Student: A phenylalanine on a helix of the Gag protein from Ceratopteris richardii lies against both helices of a minibinder. The target is: MANTDGMSQIMSDKMEKTNPHAWRLRMTNFLMGKGYWKYIEGENENAPQLPERNQTTNELRAYEEWNQGAQKVMYWLFVSIQDSMIRHIQDAETPKEAWNSMKLQLKNELHTLEKKGMSTSD

The starting binder, our first reference, is: SEAEEEEEELEKRRDKLLDEAVKFQRIYRKRAIKDDEEGGDDDDEDELVKAFRKLWREVKKVVKKIRKARKKKKQ

Backbone model:
Amino acid sequence: MANTDGMSQIMSDKMEKTNPHAWRLRMTNFLMGKGYWKYIEGENENAPQLPERNQTTNELRAYEEWNQGAQKVMYWLFVSIQDSMIRHIQDAETPKEAWNSMKLQLKNELHTLEKKGMSTSD
Amino acid sequence: SEAEEEEEELEKRRDKLLDEAVKFQRIYRKRAIKDDEEGGDDDDEDELVKAFRKLWREVKKVVKKIRKARKKKKQ
Repeated sequence: MANTDGMSQIMSDKMEKTNPHAWRLRMTNFLMGKGYWKYIEGENENAPQLPERNQTTNELRAYEEWNQGAQKVMYWLFVSIQDSMIRHIQDAETPKEAWNSMKLQLKNELHTLEKKGMSTSD
Repeated sequence: SEAEEEEEELEKRRDKLLDEAVKFQRIYRKRAIKDDEEGGDDDDEDELVKAFRKLWREVKKVVKKIRKARKKKKQ
């Protein structure tokens, strides 16, 4: 009847304030399964150099190939996060920058929730 | 001031674009789930990525203008 897939599972979890580990683990596994984790941690973390003038054909091709893959990663990150997180990735130039910004924001929000949700067992 | 008014107008534009981004998220999430169930075509996903590129480029343009307006305000 219903099919389960990697993106459906990730969208179900979203970057929830109360369970950021589930989203992070499933998105990591998703990107590894697609062969795109290298844009977060690996050889594609940074865009290839592309001079503003006198660009060679090889430099343009390398940048365009990198950018095509990076845009797919940005797309997958974008569709998997809560709307409240979009403003935290709007400045990112690379998928690694977006990933790190989301991790930092989730860490800050989890810390805030833990202080507010702390039990008064005392 | 004029710099504060420019920044406020740009922030309203950004917020409007982010609202469109949220609507876009909902549409593409439904398509992504459907594609996975039916063995989606790579060409269909590339079209979705292209649409995302257009939207996200506009967001980044406005964010860049906001940064510039904030620098003018401090001068």

Tutor: Every structure and outcome here is a prediction, with no measured affinity behind it.

Student: Before I order the binder with methionine in place of Phe52 and glutamine in place of Arg67, does that hurt binding?

Tutor: Yes, predicted binding suffers badly, and no reliable pose emerges. Phe52 rests against target Met74, Tyr75 and Phe78, the phenylalanine you mention, while Arg67 pairs with target Asp91. Flexible methionine may replace the ring poorly, but either edit could be responsible.

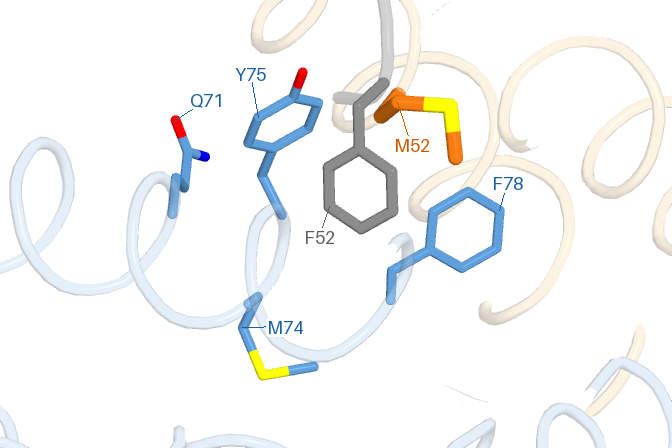
Methionine in place of Phe52, overlaid on the earlier pose near target Tyr75 and Phe78, with old side chains gray, new ones orange and target residues blue. Throughout, dashed lines are the polar contacts of just the one model drawn; the text counts only contacts that most of the models share.

Student: Do glycine in place of Val22 and leucine in place of Gln25 make a better or worse binder?

Tutor: A far worse one in the model, with placement uncertain. Val22 touches target Asp83, and Gln25 hydrogen-bonds to the backbone of target Phe78 and Ile81. Leucine's side chain cannot make those bonds, and glycine may loosen the helix.

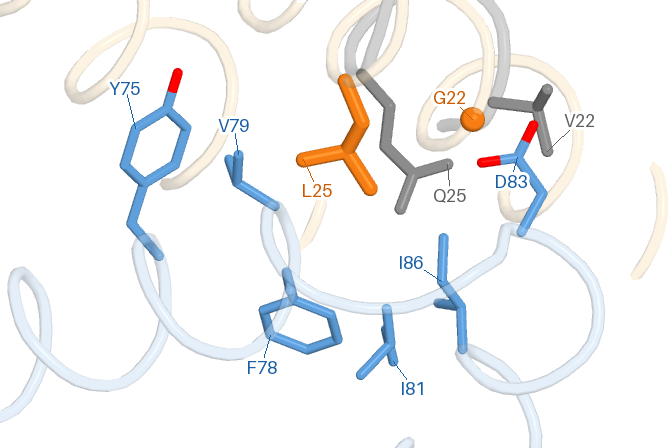
Glycine in place of Val22 and leucine in place of Gln25, near target Phe78, Ile81 and Asp83.

Student: Do glycine in place of Gln25, lysine in place of Arg29 and asparagine in place of Glu45 sacrifice strength?

Tutor: Yes, a great deal of predicted strength, and the pose is doubtful. Gln25's bonds go again, while Arg29's to the backbone of target Val79 and Ile81, and Glu45's to target Trp76, are put at risk.

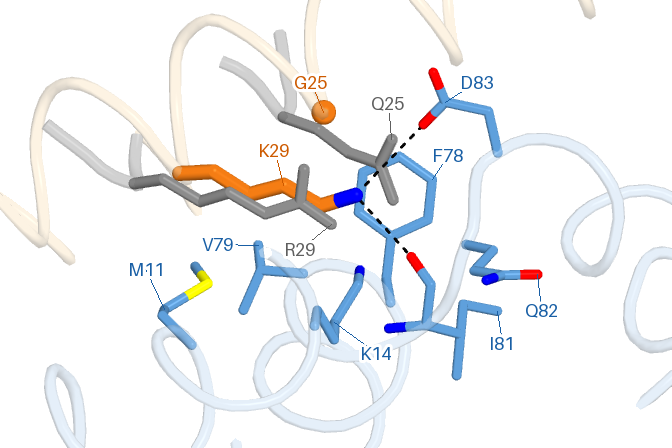
Glycine in place of Gln25 and lysine in place of Arg29, near target Val79 and Ile81.

Student: Is valine in place of Glu45, with isoleucine in place of Phe52 and tyrosine in place of Trp56, worse than the reference?

Tutor: Yes, it is predicted to be far worse, without a dependable pose. Trp56 spans target Phe78, Ile86, Ile89 and Gln90. Shrinking both aromatics plausibly underfills that largely hydrophobic surface, and valine cannot hydrogen-bond to target Trp76.

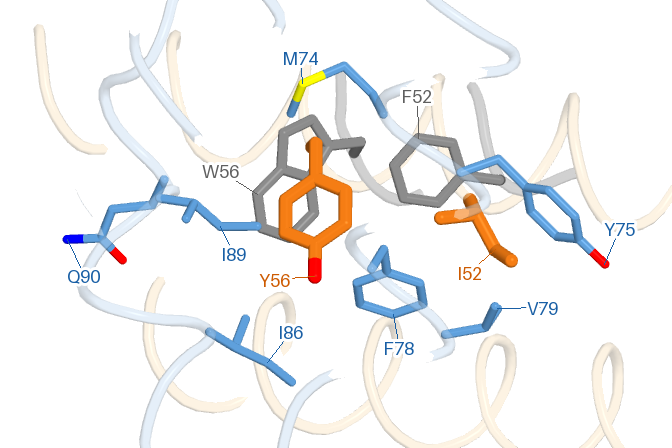
Isoleucine in place of Phe52 and tyrosine in place of Trp56, overlaid on the earlier pose near target Phe78 and Ile86.

Student: Are arginine in place of Asp36 and glutamine in place of Arg67 harmful or helpful?

Tutor: Helpful, the prediction says, so this becomes the reference. Asp36 sits near the like-charged target Asp5, whereas arginine just brushes target Ser8. Gln67 gives up the salt bridge to target Asp91. Reduced repulsion may contribute, and the first step's failure now points toward Phe52.

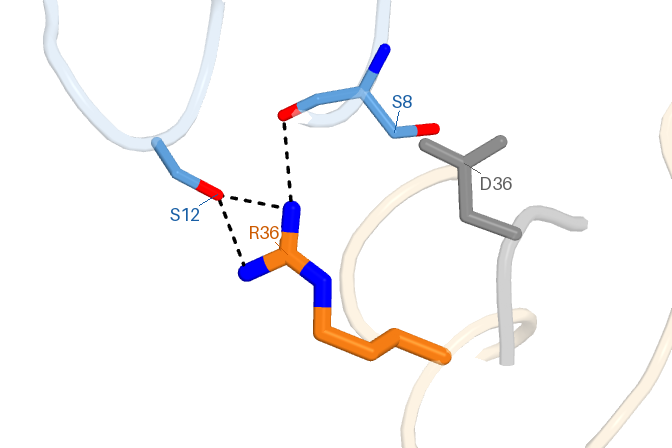
Arginine in place of Asp36, near target Ser8, with the old binder overlaid on the new pose.

Student: With lysine in place of Gln25, leucine in place of Tyr28 and glutamate in place of Arg36, is it stronger or weaker?

Tutor: Stronger, as modelled, and all three carry forward. Lys25 keeps the backbone bond to target Ile81 and adds a salt bridge to target Asp83. Leu28 keeps target Tyr75 and Val79, trading Met11 for Phe78. Glu36 bonds to target Ser8's backbone, so a negative charge is acceptable there after all.

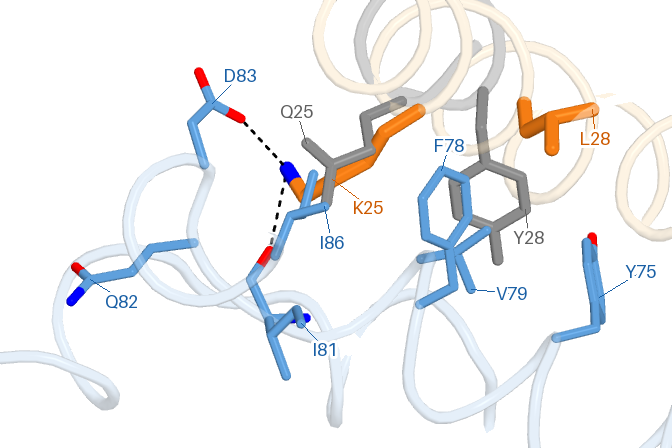
Lysine in place of Gln25 and leucine in place of Tyr28, near target Phe78 and Asp83.

Student: Before I order glutamate in place of Asp42 and arginine in place of Lys60, do they hurt?

Tutor: No, they are predicted to help, and both join the reference. Asp42 has no steady partner, but the longer glutamate reaches target Lys72. Arg60 retains the salt bridge to target Glu93, shifts a backbone bond from target Ala92 to Gln90, and leans on Asp91. Extra reach may serve both.

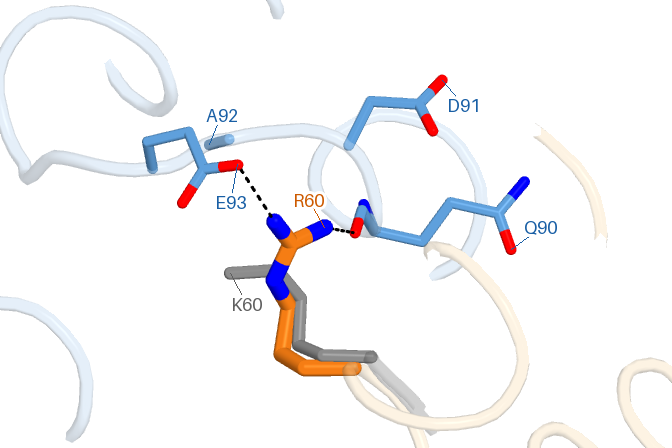
Arginine in place of Lys60, near target Gln90, Asp91 and Glu93.

Student: Do glutamine in place of Arg29 and valine in place of Ala32 make it better or worse?

Tutor: Neither; it stays comparable in the model, so the reference stands. Gln29 keeps the backbone bond to target Val79 but loses two others and a salt bridge to target Asp13. Val32 adds target Met7 to its Met11 contact, possibly compensating.

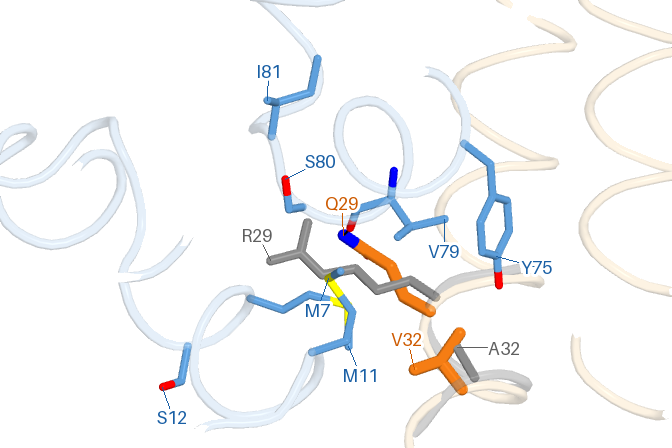
Glutamine in place of Arg29 and valine in place of Ala32, near target Met7, Met11 and Val79.

Student: Do valine in place of Ile33, tyrosine in place of Glu42 and valine in place of Glu45 sacrifice strength?

Tutor: Yes, predicted strength falls sharply. Val33 moves from target Met11 to Ser8. Tyr42 lies against target Met7 and Tyr75 instead of pairing with Lys72, and Val45 loses the bond to target Trp76. The new nonpolar contacts seem poor substitutes.

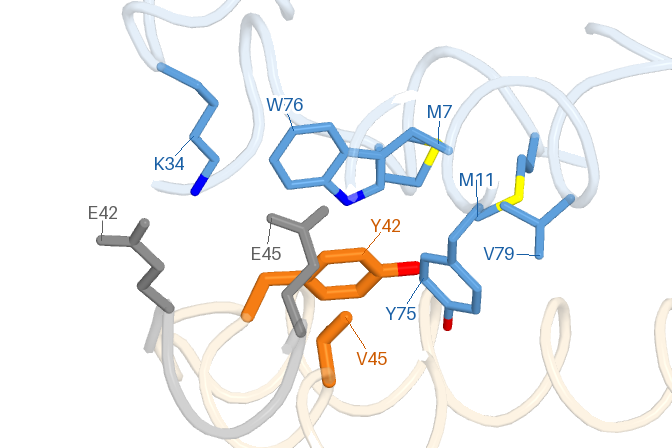
Tyrosine in place of Glu42 and valine in place of Glu45, near target Tyr75 and Trp76, with the old binder overlaid on the new pose.

Student: Is glutamine in place of Arg29, with valine in place of Ile33 and asparagine in place of Asp46, worse than the reference?

Tutor: No, they are predicted to be comparable, and the reference stays. Gln29 and Val33 behave as before, and Asn46 turns a salt bridge with target Lys72 into a hydrogen bond. Val33's tolerance here suggests the previous loss comes from replacing the glutamates.

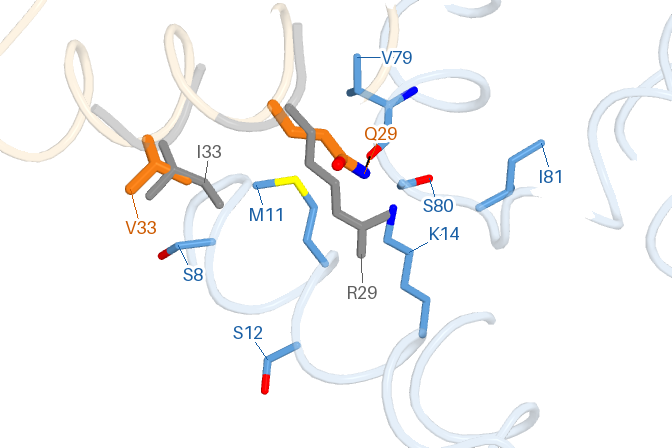
Glutamine in place of Arg29 and valine in place of Ile33, near target Ser8, Met11 and Val79.

Student: Are methionine in place of Trp56 and lysine in place of Arg60 harmful or helpful?

Tutor: Very harmful, by prediction. Met56 keeps target Phe78 and Gln90 but misses Ile86 and Ile89. Lys60 still pairs with target Glu93 and belongs to earlier references, so the missing tryptophan is the likelier cause.

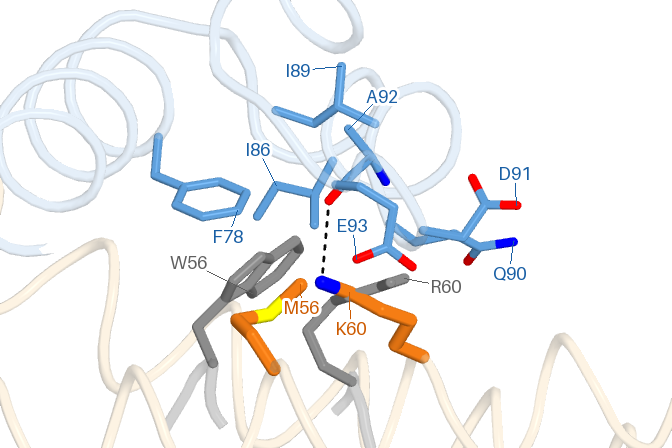
Methionine in place of Trp56 and lysine in place of Arg60, near target Ile86, Ile89 and Glu93.

Student: With threonine in place of Glu36 and leucine in place of Trp56, is it stronger or weaker?

Tutor: Much weaker, as computed. Thr36 gives up backbone bonds to target Met7 and Ser8 and touches target Phe30. Leu56 holds no steady contact, again suggesting this patch needs a broad ring.

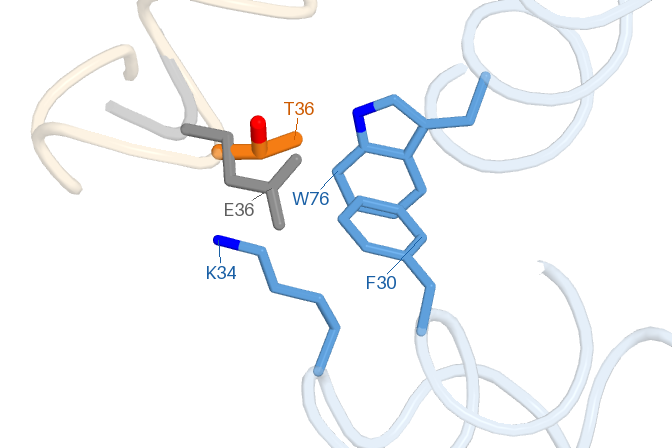
Threonine in place of Glu36, near target Phe30, with the old binder overlaid on the new pose.

Student: Before I order lysine in place of Arg26, histidine in place of Glu45 and histidine in place of Arg53, do they hurt?

Tutor: Yes, modelled binding suffers heavily. Lys26 loses arginine's salt bridge to target Asp83, and His45 bonds to target Tyr75 instead of Trp76. His53 still touches target Gln71, so the other two look more suspect.

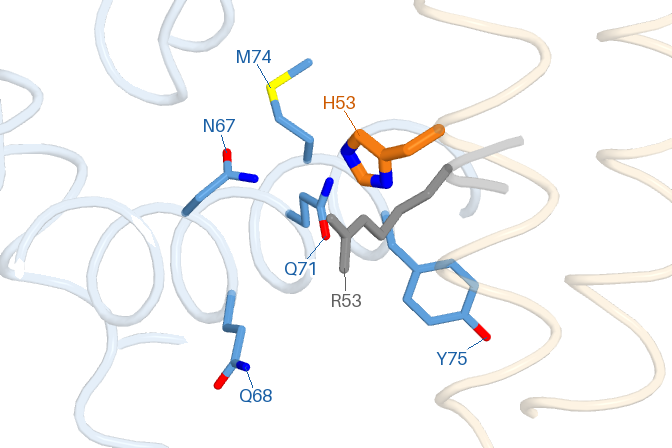
Histidine in place of Arg53, near target Gln71.

Student: Do glutamine in place of Arg29 and asparagine in place of Arg53 make it better or worse?

Tutor: Neither, in the prediction, so the reference holds. Gln29 again keeps target Met11 and Val79, while Asn53 stays against target Gln71 and adds a bond to its backbone. Neither arginine seems essential.

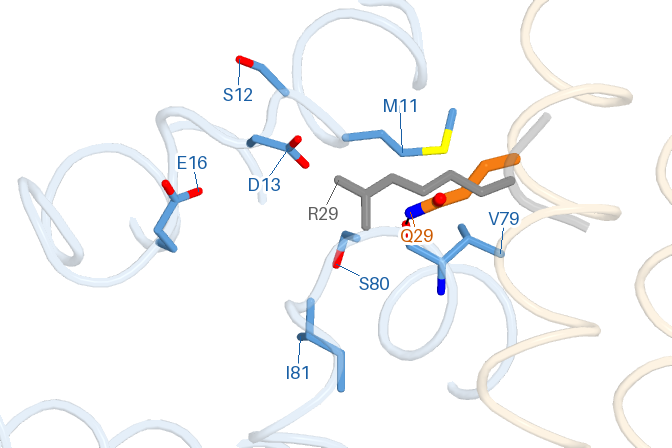
Glutamine in place of Arg29, near target Met11 and Val79.

Student: Do methionine in place of Arg14 and tyrosine in place of Glu42 sacrifice strength?

Tutor: Yes, predicted strength drops. Met14 settles against target Gln90, which arginine only grazes, but Tyr42 finds no steady partner. Losing the salt bridge to target Lys72 may be the cost.

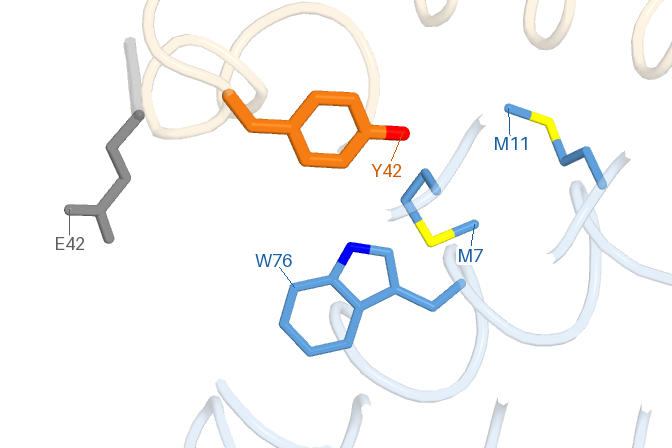
Tyrosine in place of Glu42, near target Met7 and Trp76, with the old binder overlaid on the new pose.

Student: Is tyrosine in place of Arg14, with lysine in place of Arg53, worse than the reference?

Tutor: Yes, worse in the model. Tyr14 gains a hydrogen bond to target Gln90, and Lys53 keeps target Gln71, so these contacts don't explain it. Elsewhere, binder Ala21 loses target Phe78.

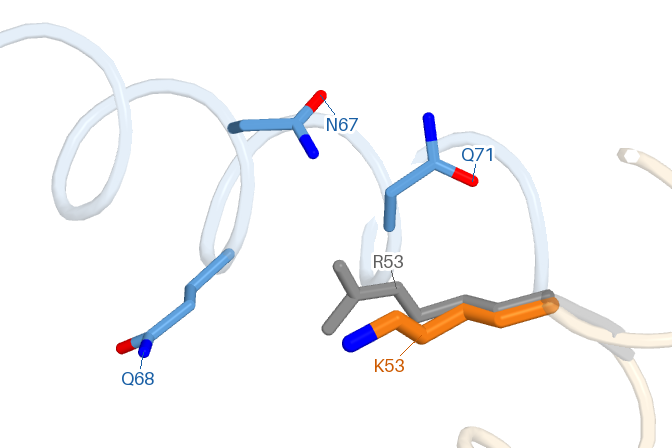
Lysine in place of Arg53, near target Gln71.

Student: Are arginine in place of Leu48 and alanine in place of Val63 harmful or helpful?

Tutor: Neither, by prediction, and the reference is unchanged. Arg48 lies on target Tyr75 as leucine does, adding a hydrogen bond. Ala63 nearly lets go of target Gln90 and Asp91, so that contact may be minor, or its loss offset.

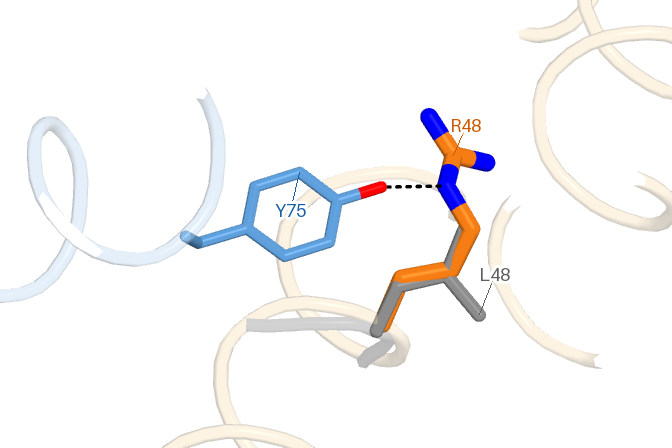
Arginine in place of Leu48, beside target Tyr75.

Student: With proline in place of Asp46 and tyrosine in place of Leu48, is it stronger or weaker?

Tutor: Far weaker, as predicted. Pro46 loses the salt bridge to target Lys72 and may distort the binder's second helix, while Tyr48 makes only glancing contact with target Tyr75.

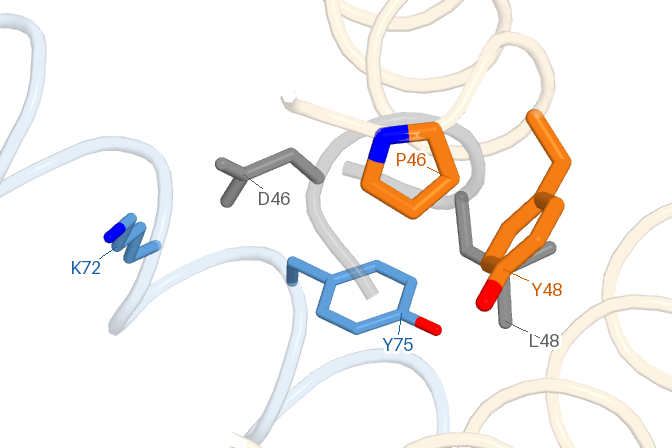
Proline in place of Asp46 and tyrosine in place of Leu48, near target Lys72 and Tyr75.

Student: Which design comes out best?

Tutor: The reference from step seven, carrying Lys25, Leu28, Glu36, Glu42, Arg60 and Gln67. It is predicted to bind far better than the start, with a confident interface: SEAEEEEEELEKRRDKLLDEAVKFKRILRKRAIKDEEEGGDEDDEDELVKAFRKLWREVRKVVKKIQKARKKKKQ

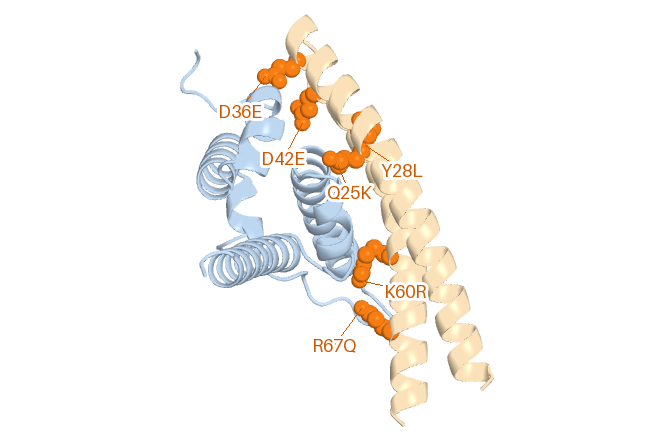
The final complex, target pale blue and binder pale orange, with side chains that differ from the start as orange spheres.

Student: What does this target want from a binder?

Tutor: The predictions favor large aromatics, Phe52 and Trp56, over the hydrophobic surface around target Phe78, with Leu28 alongside. Around that core they favor matched polar partners: Lys25 and Arg26 for target Asp83, Glu42 and an acid or amide at 46 for target Lys72, Glu45 for target Trp76, and Arg60 for target Glu93. Binder positions 29, 33, 53 and 63 tolerate some smaller side chains.

They disfavor shrinking the aromatics, replacing Glu42 or Glu45, losing the hydrogen-bond donor at 25, bulky neutral residues at 14, and glycine or proline in the helices. Every step combines edits, so each single-position preference remains an inference.